# Fitting a minibinder to a BrnT family toxin

This site on a BrnT family toxin poses a mixed chemical problem. Hydrophobic side chains lie beside charged ones, and a helix gives way to a loop with exposed backbone groups. A binder must cover the nonpolar surface while leaving polar groups with water or other partners.

Target sequence: MTKIAFDASKRLTTLVERGLDMADAAEVFEGDHLTVEDDRFEYGESRYITVGFLAGWMVVLVWTPRGEACRIISMRKANDREQKAYAPRFR

Starting binder, a three-helix protein of 66 residues: DEEEEEERMMQLMKDEGLSKRFVRKAKKMVVNRLAASGATDPSELRRLMQKYYLEAIEIVKKLRAQ

Co-folded model of the target and the binder:
Amino acid sequence: MTKIAFDASKRLTTLVERGLDMADAAEVFEGDHLTVEDDRFEYGESRYITVGFLAGWMVVLVWTPRGEACRIISMRKANDREQKAYAPRFR
Amino acid sequence: DEEEEEERMMQLMKDEGLSKRFVRKAKKMVVNRLAASGATDPSELRRLMQKYYLEAIEIVKKLRAQ
Repeated sequence: MTKIAFDASKRLTTLVERGLDMADAAEVFEGDHLTVEDDRFEYGESRYITVGFLAGWMVVLVWTPRGEACRIISMRKANDREQKAYAPRFR
Repeated sequence: DEEEEEERMMQLMKDEGLSKRFVRKAKKMVVNRLAASGATDPSELRRLMQKYYLEAIEIVKKLRAQ
């Protein structure tokens, strides 16, 4: 069971703006997913990008380890290009 | 079902012909009211969001008419 953390304000804006609830991120990790380290910038902490599924939508999570939890930085739906690129990887 | 409801709410804003500026204003109002409600339960948040969206759309439409 994956413990999830997030900023409360960011949770609400993500829900309203994108229709996604960061509190549900454990569902993404419990299903089919792919994870890579996010090295696009020097963040001062390890960051990871996970592509997986929430309620039938392909989603993209950015997160960082915090003790036993995954702290969700952002959550969004995969765009059309990403869906085409990643869908074959899941079957 | 919940994703269908959220899509329905987004479509309502498009059907009402609201500009991006007014849509952003409505969304900000919803976020602020959700925060003030103190709700943390996922189901309760989605019910409140739907209610607050409808109310915010009406307020923004009134502001646009001015």

All structures and binding changes described here were predicted by computation, not observed in experiments. Each variant was made from, and compared with, the best design so far, called the working design.

## The polar rim and the nonpolar patch

When K27→A was introduced, the predicted verdict was impaired binding. In binder helix 2, lysine had rested against target V16 and formed a salt bridge with target E17. The variant could not be placed reliably, but alanine was probably too short for either contact. Lysine stayed.

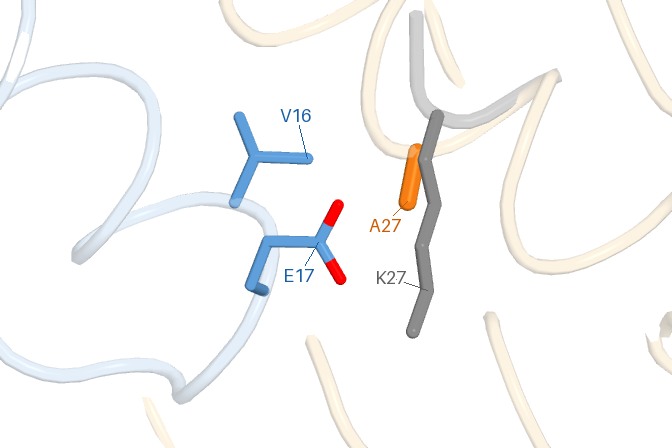
K27→A laid onto the earlier pose, with the old side chain gray, the new one orange, and target V16 and E17 blue. These views use one predicted model apiece and draw its polar contacts as dashes; the text goes by what most predictions agree on, which may be fewer bonds.

With E3→D in place, the binder was predicted to roughly match the working design, which was retained. Glutamate in helix 1 had touched target A55, whereas the shorter aspartate found no steady partner. That contact apparently contributed little.

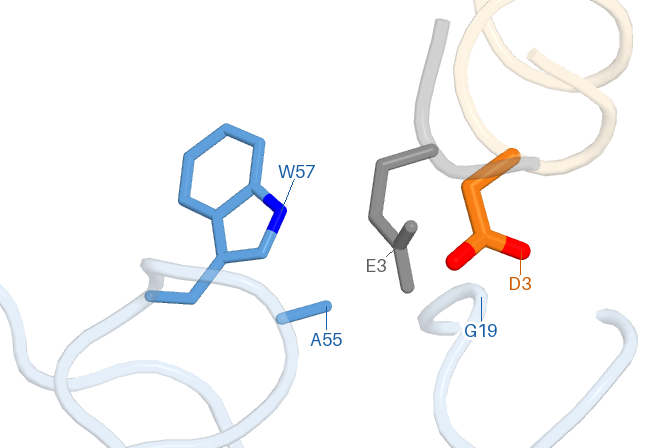
E3→D with target G19, A55 and W57.

The R46→E variant showed greatly reduced predicted binding and was dropped. Arginine in helix 3 had only grazed target L15, G19, D21 and D24. No dependable pose emerged for the variant, but reversing the charge near those aspartates plausibly turned attraction into repulsion.

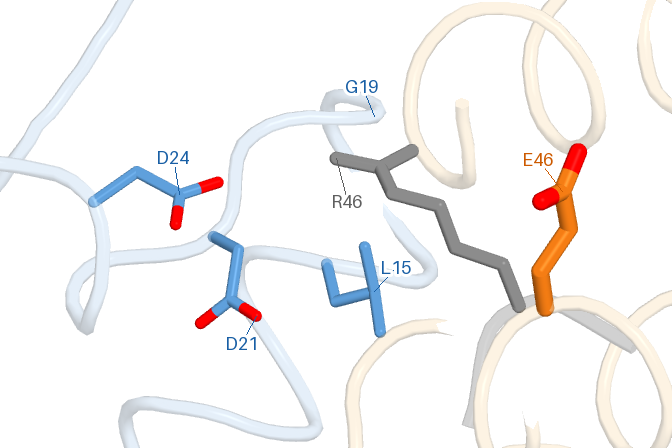
R46→E laid onto the earlier pose, with target L15, G19, D21 and D24.

L45→I made the modelled binding far worse. Leucine in helix 3 had packed against target L12, and with isoleucine the docking became uncertain. These residues are isomers, so the loss suggested that shape mattered: isoleucine branches closer to the backbone. Leucine was kept.

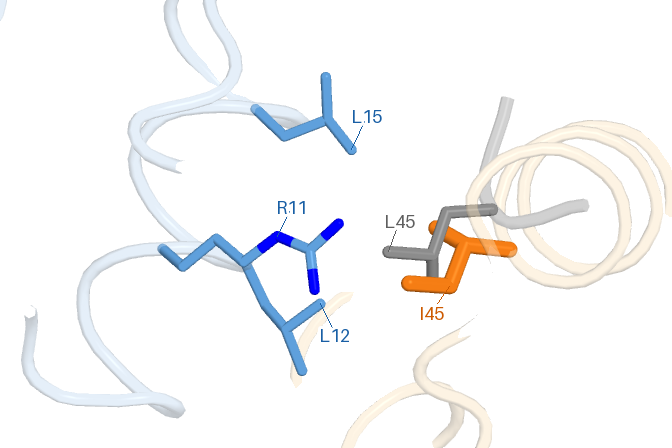
L45→I with target R11, L12 and L15.

## Backbone contacts and the target helix

For E6→Q, the computed verdict was improvement, and the variant became the working design. Glutamate in helix 1 had lain against target G19. Glutamine kept that contact and added a hydrogen bond to the backbone of target V16. An amide can donate to a carbonyl at the end of a helix, as a carboxylate cannot, which likely explained the gain.

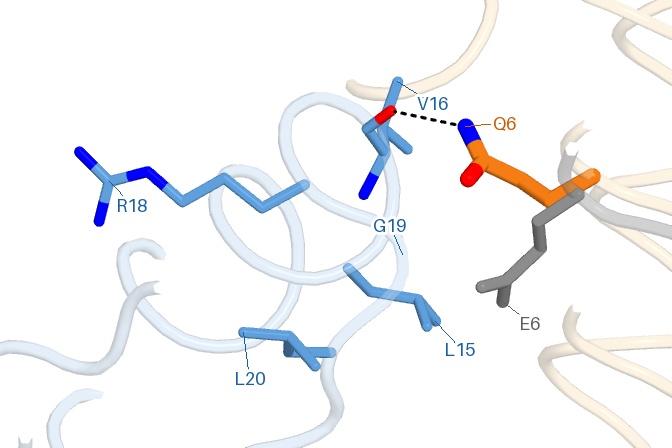
E6→Q with target V16, R18 and G19.

With T40→D in place, the binder was predicted to underperform the working design, so threonine stayed. This loop position kept its backbone hydrogen bond to target R11, and aspartate added a salt bridge to the same residue. The contacts did not explain the loss.

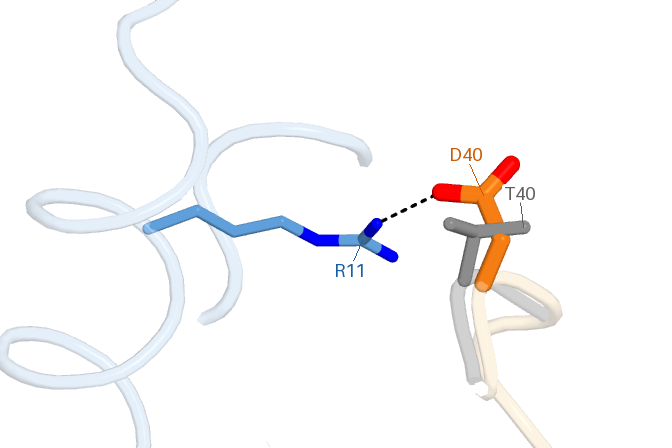
T40→D with target R11.

The V31→K variant showed much weaker computed binding and was discarded. Valine in helix 2 had sat against target T13 and V16. The variant had no reliable pose, but burying a charge against this helix face would presumably be costly.

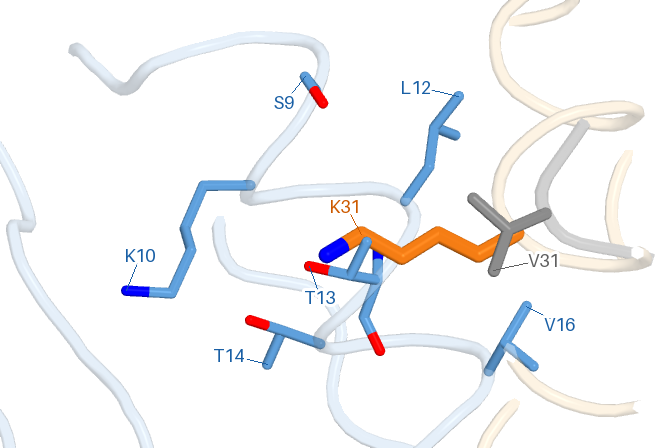
V31→K laid onto the earlier pose, with target L12, T13 and V16.

M49→R made predicted binding far worse. Methionine in helix 3 had covered target L15 and V16, and arginine left the arrangement of the complex in doubt. Its charged tip probably suited these nonpolar neighbours poorly, and methionine remained.

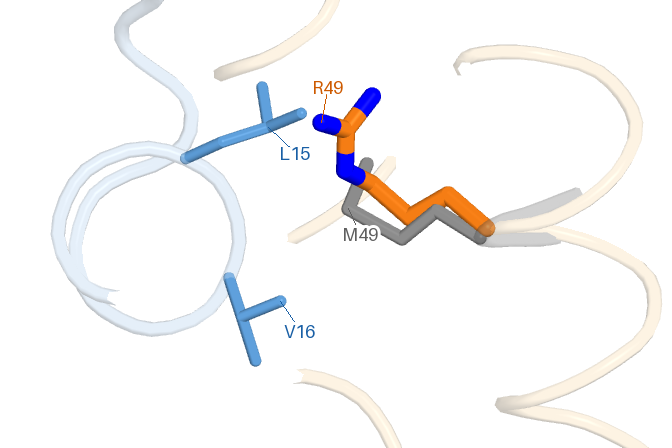
M49→R laid onto the earlier pose, with target L15 and V16.

## The tryptophan edge and the binder's surface

When E3→N was introduced, the predicted verdict was a large improvement, and the change was carried forward. In the current working design, glutamate had touched target W57, while asparagine met both target A55 and W57. Binder E7 also gained packing against target W57, as did binder R46 against target L15. Since the similarly sized aspartate had not helped earlier, the neutral amide may have been what let the binder settle.

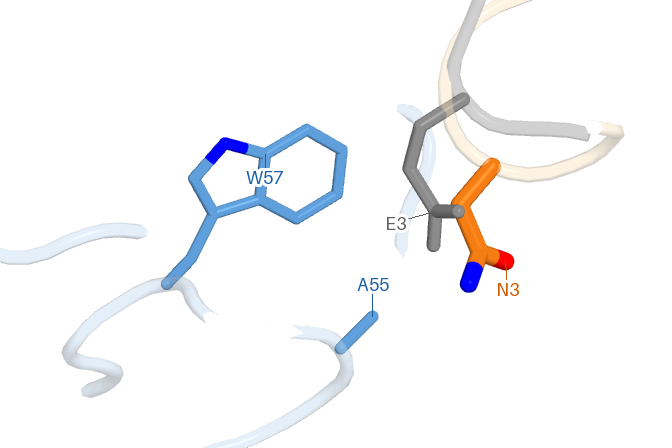
E3→N with target A55 and W57.

With E7→L in place, the binder was expected to fall short of the working design. Leucine preserved this helix 1 contact with target W57 but gave up a salt bridge to target K77. Glutamate apparently served through both its carbon stem and its charge, and it stayed.

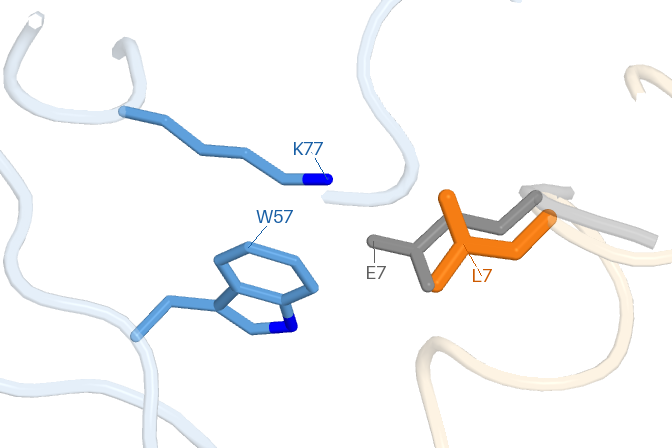
E7→L with target W57 and K77.

The E55→M variant showed sharply reduced predicted binding and was set aside. Neither residue at this helix 3 position touched the target steadily. However, binder Q6 lost a hydrogen bond to the backbone of target E17, and binder E7 lost its contacts with target W57 and K77. The effect seemed indirect, and its route was unclear.

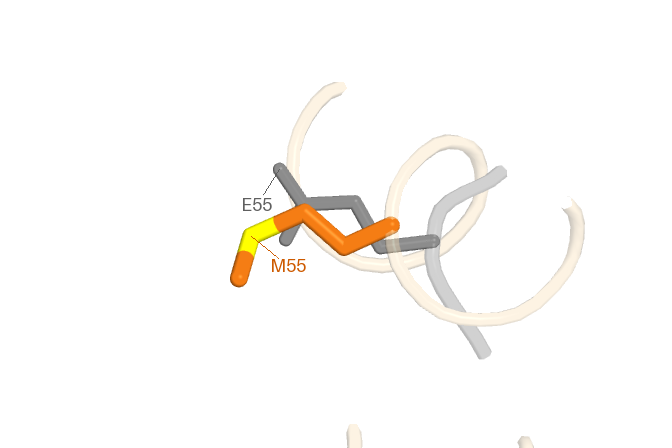
E55→M, with no target residue near enough to draw.

## Along the target helix and its following loop

M49→Y made computed binding far worse and was rejected. Methionine's packing against target L15 and V16 gave way to an uncertain pose. Together with the arginine result, this suggested a need for a slender, nonpolar side chain rather than simply a large one.

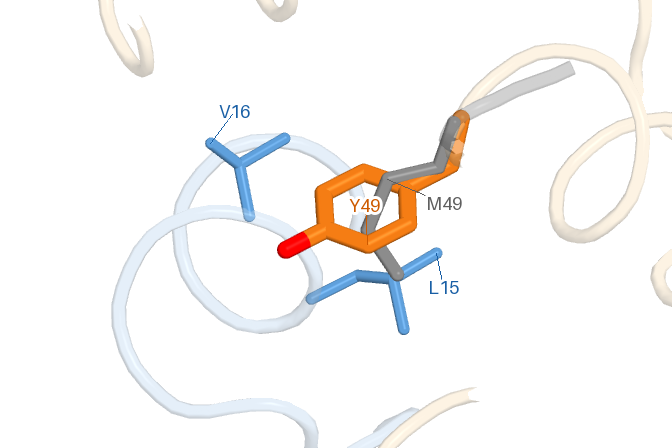
M49→Y with target L15 and V16.

For A35→E, the modelled verdict was impairment. Alanine in helix 2 had only brushed target L12, whereas glutamate packed against it. Holding a carboxylate beside leucine may have cost more than the added contact returned, and alanine stayed.

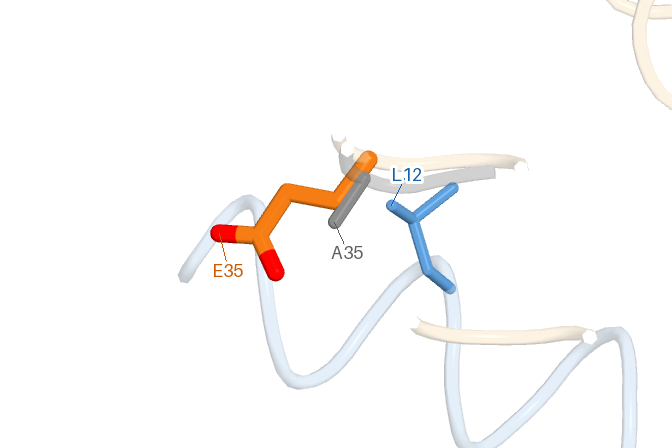
A35→E with target L12.

With T40→E in place, the binder was predicted to trail far behind the working design. The backbone hydrogen bond to target R11 survived, and binder K27 regained a salt bridge to target E17. However, binder E7 lost its packing against target W57, and binder E2 approached the like-charged target D24. These shifts may have contributed. Neither acid had helped at this position, so threonine was retained.

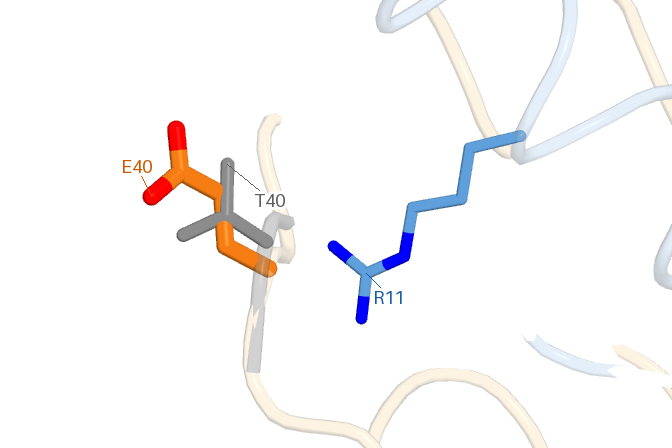
T40→E with target R11.

The R46→N variant showed greatly reduced modelled binding and could not be docked with confidence. By this stage, arginine packed against target L15 and hydrogen-bonded to the backbone of target G19. Since a neutral replacement had also fared badly, arginine's reach, positive charge or both probably mattered. It was kept.

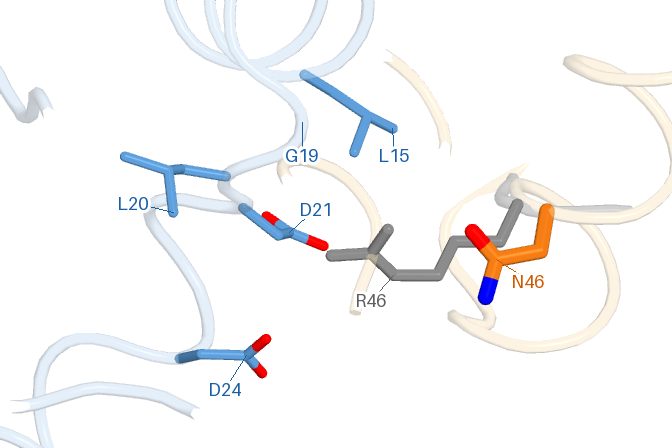
R46→N laid onto the earlier pose, with target L15, G19, D21 and D24.

V31→F left predicted binding about the same, so valine remained. Phenylalanine kept the contact with target T13 but exchanged target V16 for L12, while binder K27 gained packing and a salt bridge with target E17. The position apparently tolerated nonpolar bulk better than lysine's charge.

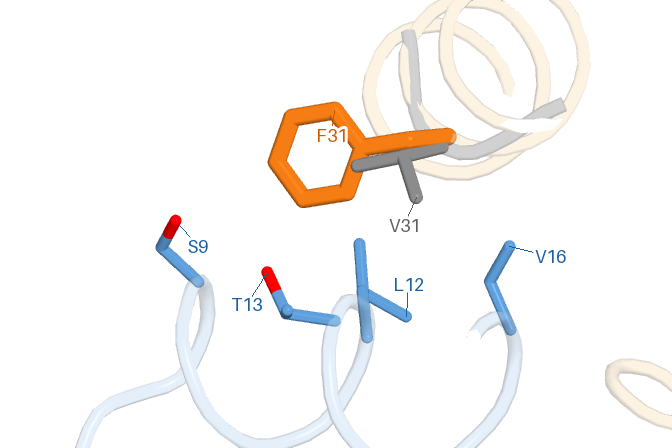
V31→F with target L12, T13 and V16.

## The periphery and the end of the target helix

When D15→E was introduced, the computed verdict was essentially no change, and the working design stood. Neither acid at this helix 1 position held a steady target contact, so the extra methylene presumably mattered little.

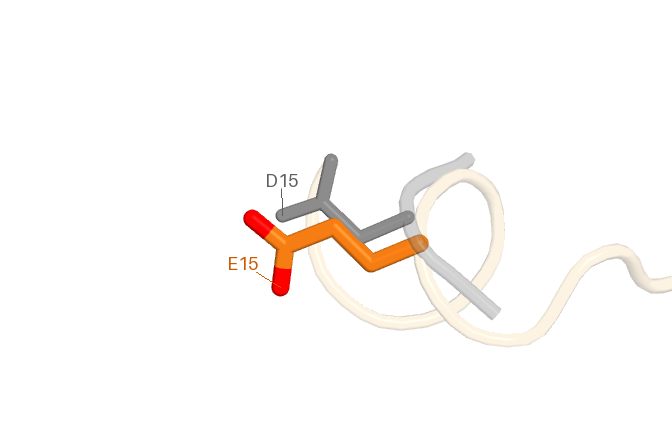
D15→E, with no target residue near enough to draw.

With K27→Q in place, the binder was predicted to outbind the working design, and the change was adopted. Lysine had touched target V16, at this stage without its salt bridge. Glutamine lay against both target V16 and E17, and binder V31 gained contact with target L12. Read alongside the alanine variant, this suggested that reach and fit counted for more than positive charge.

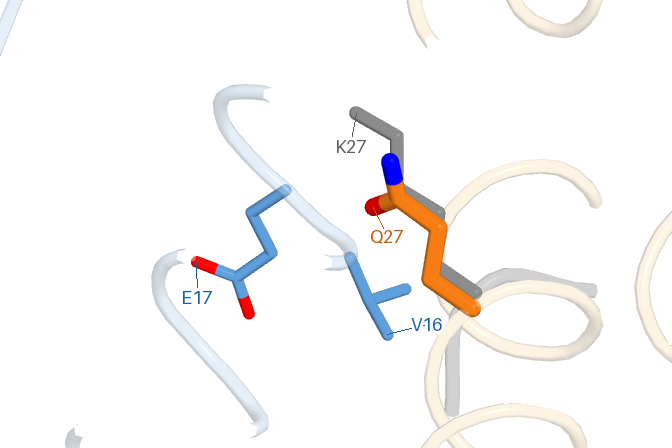
K27→Q with target V16 and E17.

The Y53→S variant showed reduced predicted binding and was not kept. Tyrosine in helix 3 had both covered target V16 and hydrogen-bonded to its backbone. Serine made no lasting contact, probably because its hydroxyl could not reach. Binder N3 also lost contact with target A55, and binder Q6 with target R18 and the target E17 backbone.

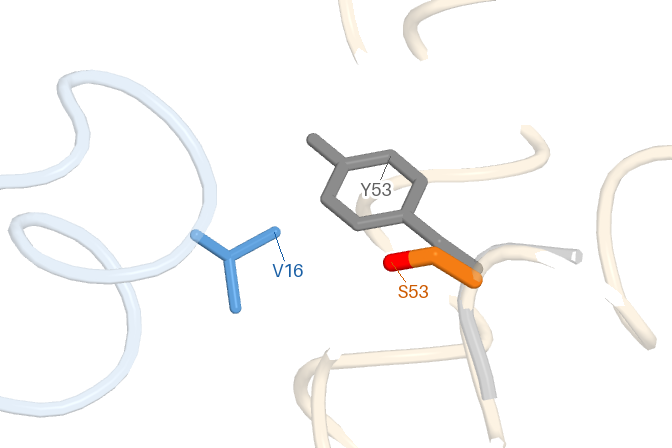
Y53→S with target V16.

## The whole interface

The best design combined E3→N, E6→Q and K27→Q. Its interface was modelled with confidence, and its predicted binding was far better than that of the starting design.

Final sequence: DENEEQERMMQLMKDEGLSKRFVRKAQKMVVNRLAASGATDPSELRRLMQKYYLEAIEIVKKLRAQ

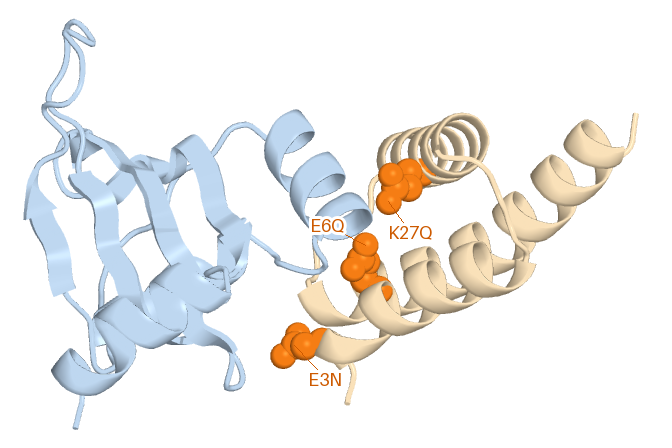
The final complex, with the target pale blue, the binder pale orange, and side chains that differ from the start as orange spheres.

The predictions favored nonpolar cover for target L12, L15 and V16, supplied by binder V30, V31, L34, L45 and M49, although V30 and L34 were never varied. Shape appeared important at binder L45 and M49, while position 31 accepted valine or phenylalanine.

Around that patch, they favored neutral amides at binder positions 3, 6 and 27, and long hydrogen-bond donors, R46 and Y53, that reached the target backbone. Glutamate was preferred at binder position 7, beside target W57 and K77, and threonine at position 40, beside target R11.

The changes to avoid in the binder, by these predictions, were positive charge at 31 or 49, acids at 35, 40 or 46, isoleucine at 45, tyrosine at 49, and short side chains at 27, 46 or 53. The predictions also favored keeping binder E55 over methionine, even though it had no steady contact with the target.